# Designing a minibinder against a cyclin-dependent kinase 5 activator

The target was the cyclin-dependent kinase 5 activator from Pancrustacea, possibly a single domain of it.

Target sequence: MGTGTRASTSELLKCLGMFLHDRCRKLRDFQAGDAVMWLRAVDRSLLLQGWQDVAFINPANVVFVYMLVRELVDGEETKEAELQAAVLTCLYLSYSYMGNEISYPLKPFLVEDSKDKFWDRCLLIVNRLSSNMLRINAEPGFFTEIFTELKACGMNTSANAGGNLPCGAA

Starting binder: QIEEIEKFLEKVLERIKKKGYSIPLSRQLKIVYSLLMDMLEDEDASEEDVKKIKELIEIVEKEFEEIRKQ

Here is the predicted structure of the unmutated complex.
Amino acid sequence: MGTGTRASTSELLKCLGMFLHDRCRKLRDFQAGDAVMWLRAVDRSLLLQGWQDVAFINPANVVFVYMLVRELVDGEETKEAELQAAVLTCLYLSYSYMGNEISYPLKPFLVEDSKDKFWDRCLLIVNRLSSNMLRINAEPGFFTEIFTELKACGMNTSANAGGNLPCGAA
Amino acid sequence: QIEEIEKFLEKVLERIKKKGYSIPLSRQLKIVYSLLMDMLEDEDASEEDVKKIKELIEIVEKEFEEIRKQ
Repeated sequence: MGTGTRASTSELLKCLGMFLHDRCRKLRDFQAGDAVMWLRAVDRSLLLQGWQDVAFINPANVVFVYMLVRELVDGEETKEAELQAAVLTCLYLSYSYMGNEISYPLKPFLVEDSKDKFWDRCLLIVNRLSSNMLRINAEPGFFTEIFTELKACGMNTSANAGGNLPCGAA
Repeated sequence: QIEEIEKFLEKVLERIKKKGYSIPLSRQLKIVYSLLMDMLEDEDASEEDVKKIKELIEIVEKEFEEIRKQ
């Protein structure tokens, strides 16, 4: 891979947080760093509980999470809890797909009262994005496309809204 | 919900039948398994749902065993 596809985990998480901040314009008090903290808190919880020996959150897994999040989060969210639930749903599926364990516990990812809503979001994502899940692991070009899109979200959000660089799908 | 999981599982199994096992397809089975295991632990699940969930879990576990033989 060229230099355009190199980024630290922290850099990509920042890009993901900025993507969410820019998309969720109706969330007045939401900060880009809040989303990063949500992801790291789950990762720490699973490490401490013995579900993994090393951090799950790495560059490839962040790109995978972004691939799901960009499709589920449409910017109409009016409550931060609504956004958090969507992001943690995507994270649950990312762990289930990419992680080393055969299954993962629900509780670290559940921040809402309704398990049924959580399941419905999981099923929506699985049905809509199953082909993309297969492609991102099999097609380096597709991975690079998603990676590049995510990276762009972090590079231009502070100074302009009208630049030529893409920032997320939809 | 259980019917949607069953439909997705059938799609994954059909792909395995046509193309053989692959790491991405094995990972899709893991998603199905994780959802089913978490739904089985749901205290509010009906007896009918629990029975169906267990049937689907057995199907997934059989496929994992076949993958291990590869």

Every effect rests on an assessment of a predicted complex, so structures and outcomes alike were computed, not measured.

1. The first swap was L35I, in the binder's second helix, where leucine lay against target Y92 and C122. Here is what it did: it sharply lowered predicted affinity. The variant could not be placed reliably on the target. Isoleucine branches closer to the backbone, which may have fitted poorly. The starting design remained the incumbent.

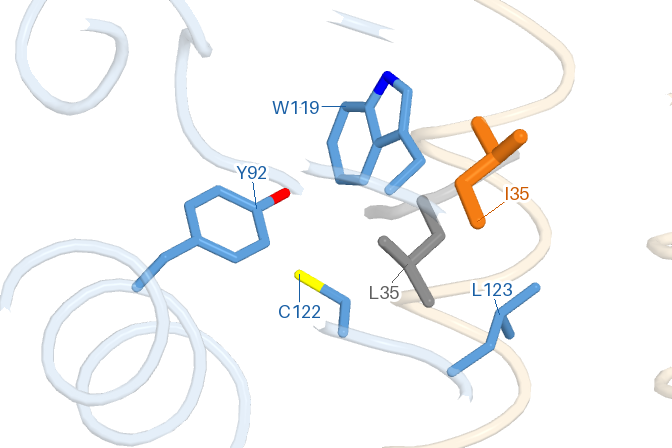
L35I near target Y92, W119, C122 and L123, with the old side chain gray, the new one orange and target residues blue. Here and below, any dashes link polar atoms that lie close in one sampled model; the discussion ignores those that don't recur across predictions.

2. K11W replaced a first-helix lysine that had no lasting target contact. It rendered the binder stickier in the prediction and was carried forward. The tryptophan rested on target S130 and L134, while binder F8 left S130. Its broad ring probably buried surface that the flexible, charged lysine had left open.

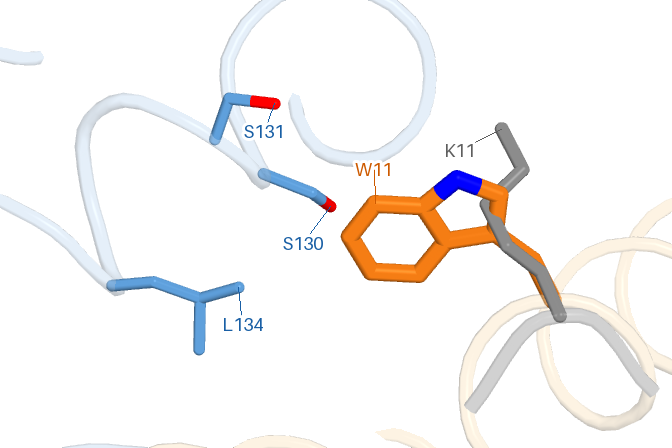
K11W beside target S130, S131 and L134.

3. D38L removed a second-helix aspartate that hydrogen-bonded to target Y92 and the L106 backbone and touched P105 and L106. Predicted binding was far worse than the incumbent's. Leucine met target Y92, L106, F118 and W119 but formed no hydrogen bonds. Nonpolar contact apparently could not replace a polar partner for the tyrosine hydroxyl.

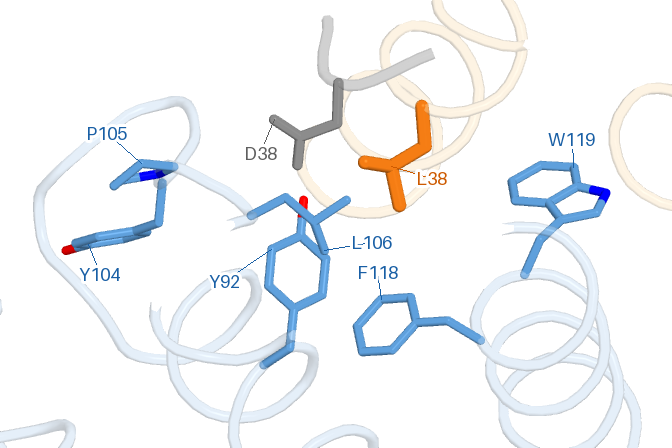
D38L among target Y92, Y104, P105, L106, F118 and W119.

4. I31L altered a second-helix residue seated on target S96 and Y97. This variant was computed to bind much more weakly than the incumbent. Leucine touched the same pair, but binder S34 lost its hydrogen bonds to target Y92. Moving the branch point outward may have displaced the helix.

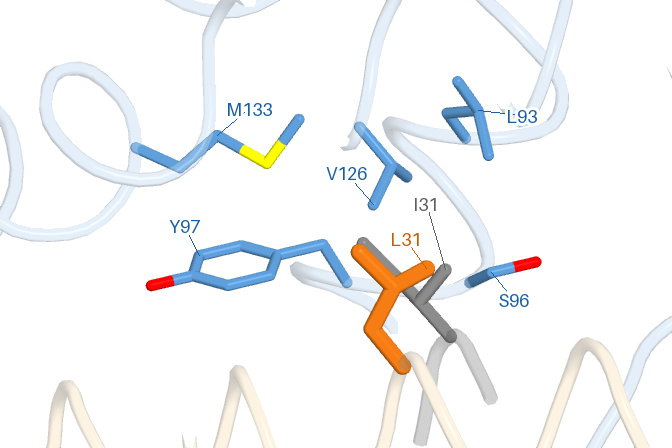
I31L with target L93, S96, Y97, V126 and M133.

5. F8L shrank a first-helix side chain that leaned on target V126. The F8L form was predicted to grip less tightly and was dropped. Leucine still reached V126, but binder Q28 left target L134 and binder S34 lost its bond to the target Y104 backbone. In this background, the ring may have steadied neighboring contacts.

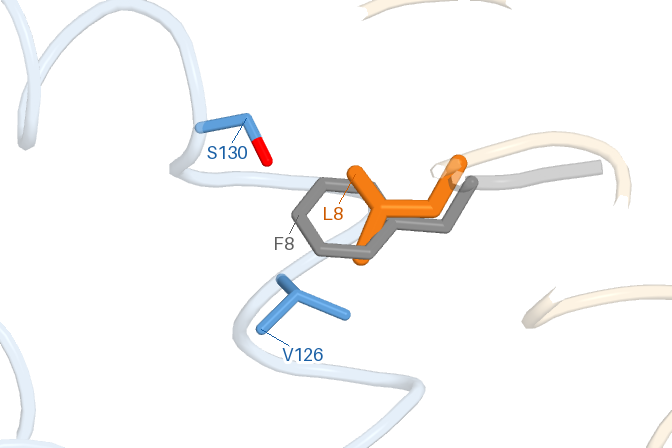
F8L near target V126 and S130.

6. L25E/Y33W/D38E/M39T changed the second helix. Binder L25 had touched target L134, Y33 had touched I102 and S103, D38 had bonded to Y92 and L106, and M39 had covered W119. Together the swaps greatly lowered predicted affinity, and no dependable binding arrangement emerged. Putting polar groups at nonpolar contacts may have hurt, but no swap could be singled out.

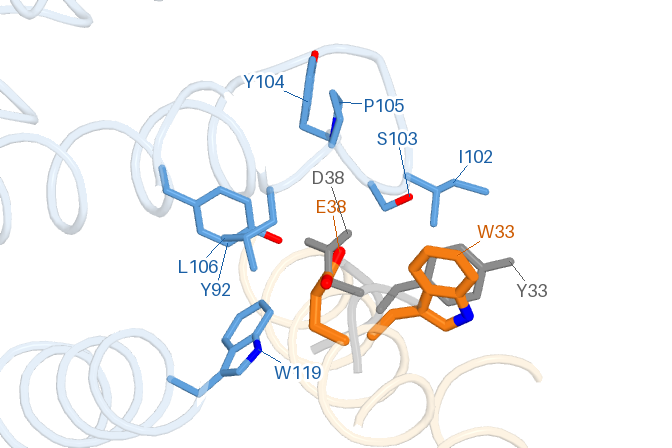
D38E and Y33W with target Y92, I102, S103, Y104, P105, L106 and W119.

7. Q28K replaced a second-helix glutamine that lay against target Y97 and L134 and hydrogen-bonded to the S130 backbone. It left the binder far less sticky in the model, with its placement uncertain. A positive charge was plausibly costly between these largely nonpolar side chains, where a neutral amide had fitted.

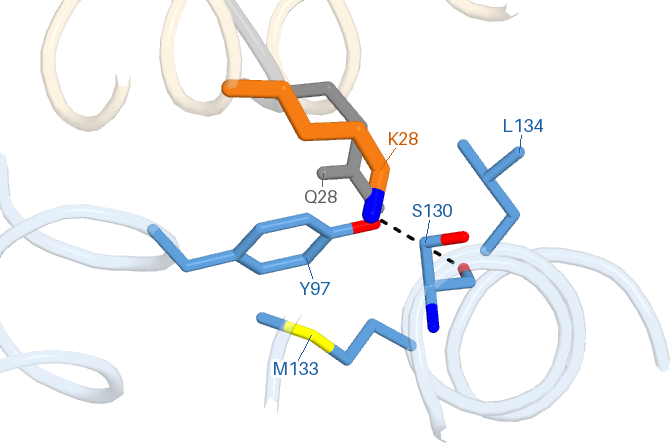
Q28K amid target Y97, S130, M133 and L134.

8. I5V/F8V/R27N/D38V spanned the first two helices. Binder I5 had touched target L123 and F8 had touched V126, while R27 had bonded to N137 and D38 to Y92 and L106. Predicted binding fell far below the incumbent's. Binder V5 shifted to target W119, V8 kept V126, and N27 and V38 made none of the former hydrogen bonds. The loss at position 38 echoed D38L, though the other swaps may have contributed.

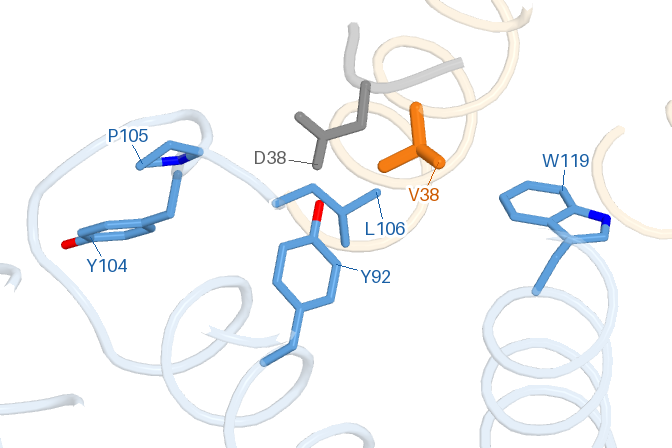
D38V with target Y92, Y104, P105, L106 and W119.

9. P24E replaced a proline, early in the second helix, that touched target L134. This variant was predicted to bind more strongly and became the incumbent. Glutamate kept the L134 contact and added a hydrogen bond to target Y97. Its longer reach and polar tip probably suited this edge of the site.

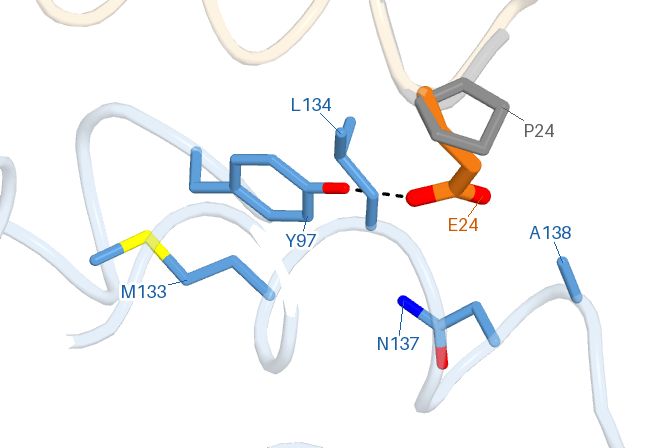
P24E near target Y97, M133, L134, N137 and A138.

10. Q1G/F8L/Q28L/Y33I came next. The binder's terminal Q1 had bonded to target D116 and D120 and touched W119 and L123. Binder F8 had met target V126, Q28 had bonded to S130, and Y33 had covered I102 and S103. This form had a much looser predicted grip. Binder G1 and I33 only grazed the target, L8 kept V126, and L28 made contact without a hydrogen bond. These losses probably added up.

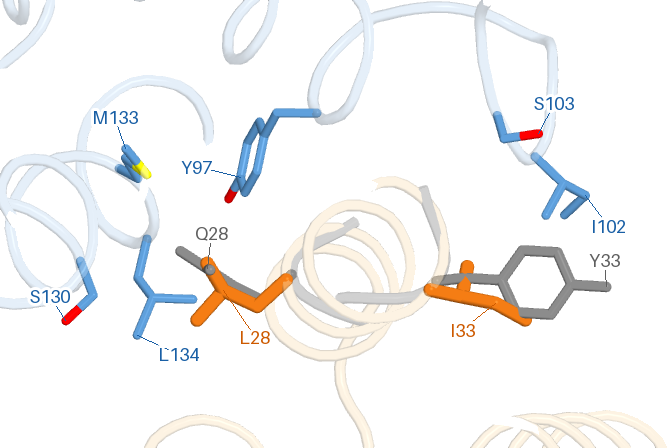
Q28L and Y33I with target Y97, I102, S103, S130, M133 and L134.

11. S34A removed the hydroxyl from a mid-helix serine that bonded to target Y92 and the Y104 backbone and touched S103. The effect was a steep drop in predicted affinity. Alanine hardly reached target Y92, S96 or S103, and binder L35 lost Y92 too. A small polar side chain seemed to help seat this stretch of helix.

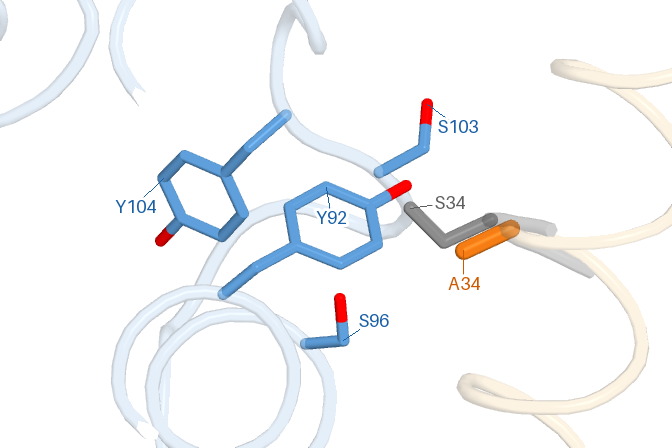
S34A beside target Y92, S96, S103 and Y104.

12. D38H replaced the aspartate that bonded to target Y92 and touched L106. It made the binder about as sticky as before in the prediction, so the incumbent stayed. Histidine kept the Y92 bond, added one to the target Y104 backbone and lay against Y92, L106 and W119. Binder S34 lost its own Y104 bond, perhaps offsetting the gain. The position evidently tolerated a hydrogen-bonding group without a negative charge.

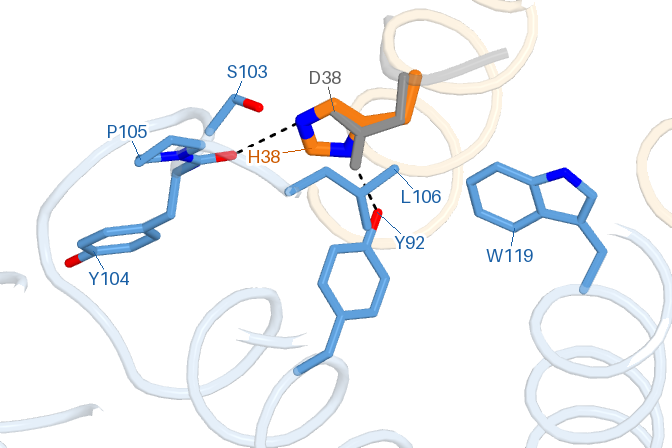
D38H with target Y92, S103, Y104, P105, L106 and W119.

13. Q1H changed the terminal glutamine that bonded to target D120 and the D116 backbone and touched W119 and L123. Predicted binding was roughly on par with the incumbent's, and the swap was not kept. Histidine preserved all these contacts, though binder I5 left target L123. Either polar side chain apparently served.

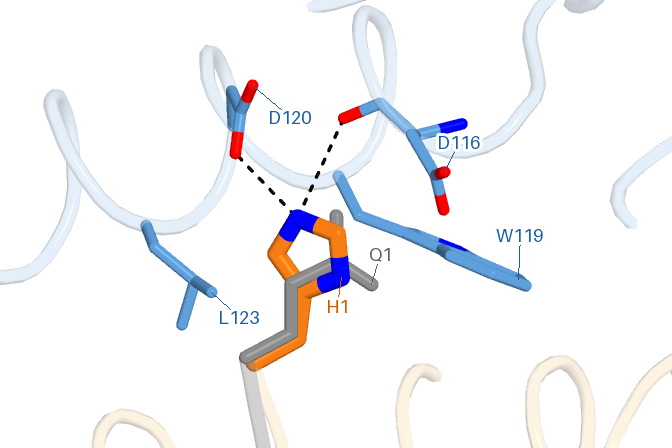
Q1H against target D116, W119, D120 and L123.

14. E4Q/F8L/I31V/D38H combined swaps in the first two helices. Binder E4 had sat on target L123 near the like-charged D120, F8 on V126, and I31 on S96 and Y97, while D38 had bonded to Y92. The variant was computed to bind more strongly and became the incumbent. Binder Q4, L8 and V31 kept the packing partners, and H38 repeated its earlier contacts. Binder W11 gained target S131, and E24 gained A138. Relief of charge repulsion may have helped, as may valine's retention of isoleucine's branching. Neither swap was tested alone, and the contacts did not explain why F8L was now tolerated.

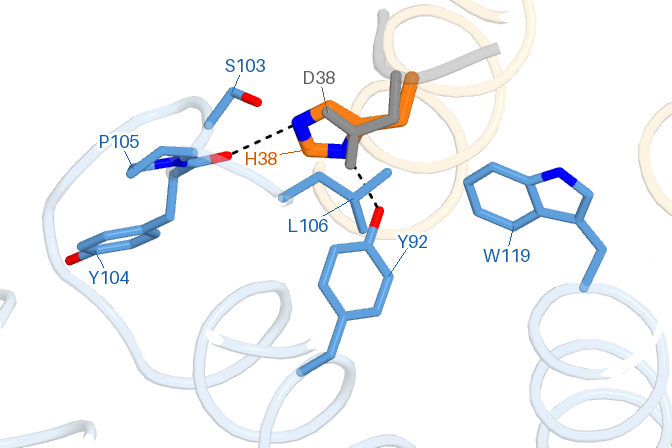
D38H with target Y92, S103, Y104, P105, L106 and W119.

15. E24I/K30E/Y33L/H38I altered the second helix. Binder E24 had touched target L134 and A138, K30 had bonded to the G99 and E101 backbones, Y33 had touched I102, and H38 had bonded to Y92 and Y104. This form was predicted to grip far less tightly and found no trustworthy position. Glutamate at 30 could not donate lysine's hydrogen bonds, nor could isoleucine replace histidine's, so either may have contributed.

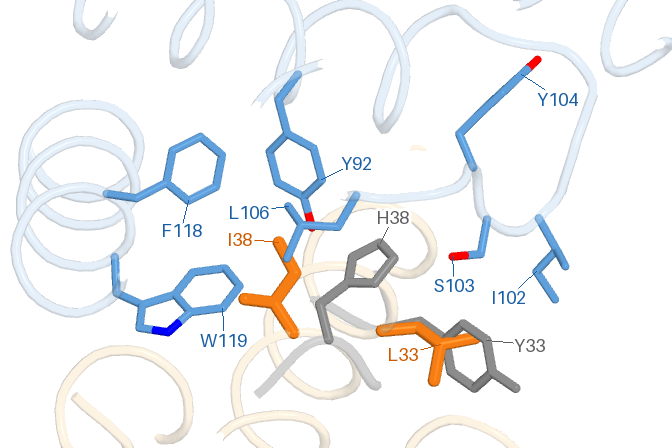
H38I and Y33L, laid onto the incumbent's pose, with target Y92, I102, S103, Y104, L106, F118 and W119.

16. L8I/R27T/S34R/L35M changed residues that had met target V126 (binder L8), Y97 (R27), Y92 (S34), and Y92, W119 and C122 (L35). Together they lowered predicted affinity greatly. Binder I8 added target N127, T27 added L134, R34 moved to S96, I102 and Y104, and M35 kept only W119. Binder W11 lost target S130, S131 and L134. The bulky arginine may have pushed the binder out of register, though its effect was not isolated.

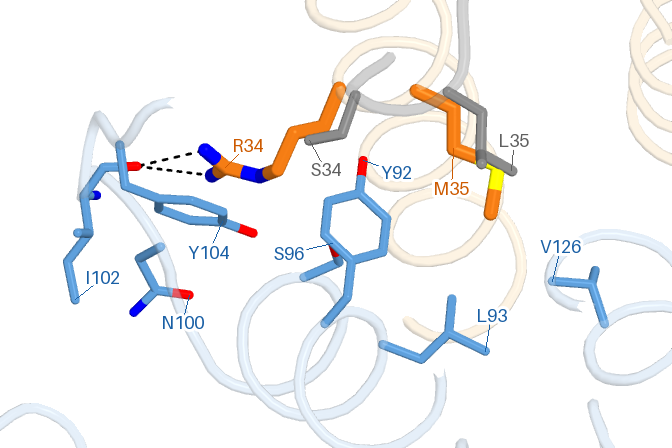
S34R and L35M with target Y92, L93, S96, N100, I102, Y104 and V126.

The best design overall was variant 14, carrying E4Q/F8L/K11W/P24E/I31V/D38H. It was predicted to bind far better than the start, with a confidently modelled interface.

Final binder: QIEQIEKLLEWVLERIKKKGYSIELSRQLKVVYSLLMHMLEDEDASEEDVKKIKELIEIVEKEFEEIRKQ

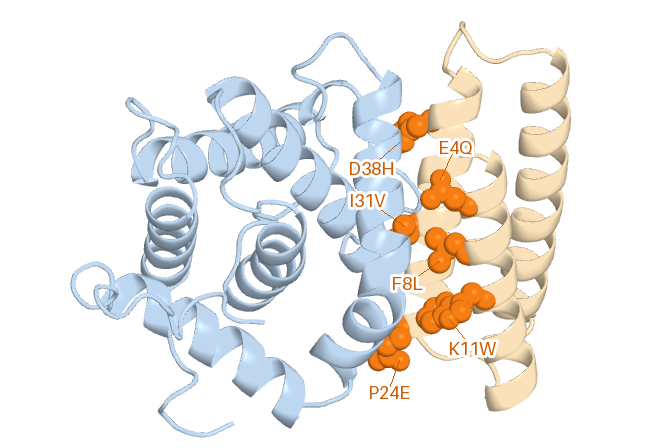
The final complex, with the target pale blue, the binder pale orange and side chains that differ from the start as orange spheres.

The predictions favored a closely fitted second helix. Around target Y92, they preferred serine at binder position 34, leucine at 35, and hydrogen-bonding aspartate or histidine at 38. Against target Y97, they favored neutral glutamine at binder 28 and a β-branched residue at 31, where valine appeared only in combination. Binder K30 and Y33 held the target's G99–I102 loop and M39 covered its W119, although none was tested alone.

The separately demonstrated gains came near target L134, from tryptophan at binder 11 and glutamate at 24. Glutamine or histidine suited binder position 1, and nonpolar residues at 5 and 8 covered target L123 and V126. Neutral glutamine at binder 4, beside target D120, was plausible but unproven.

The predictions argued against nonpolar residues at binder 38, lysine at 28, alanine and possibly bulky residues at 34, and even the conservative-looking I31L and L35I.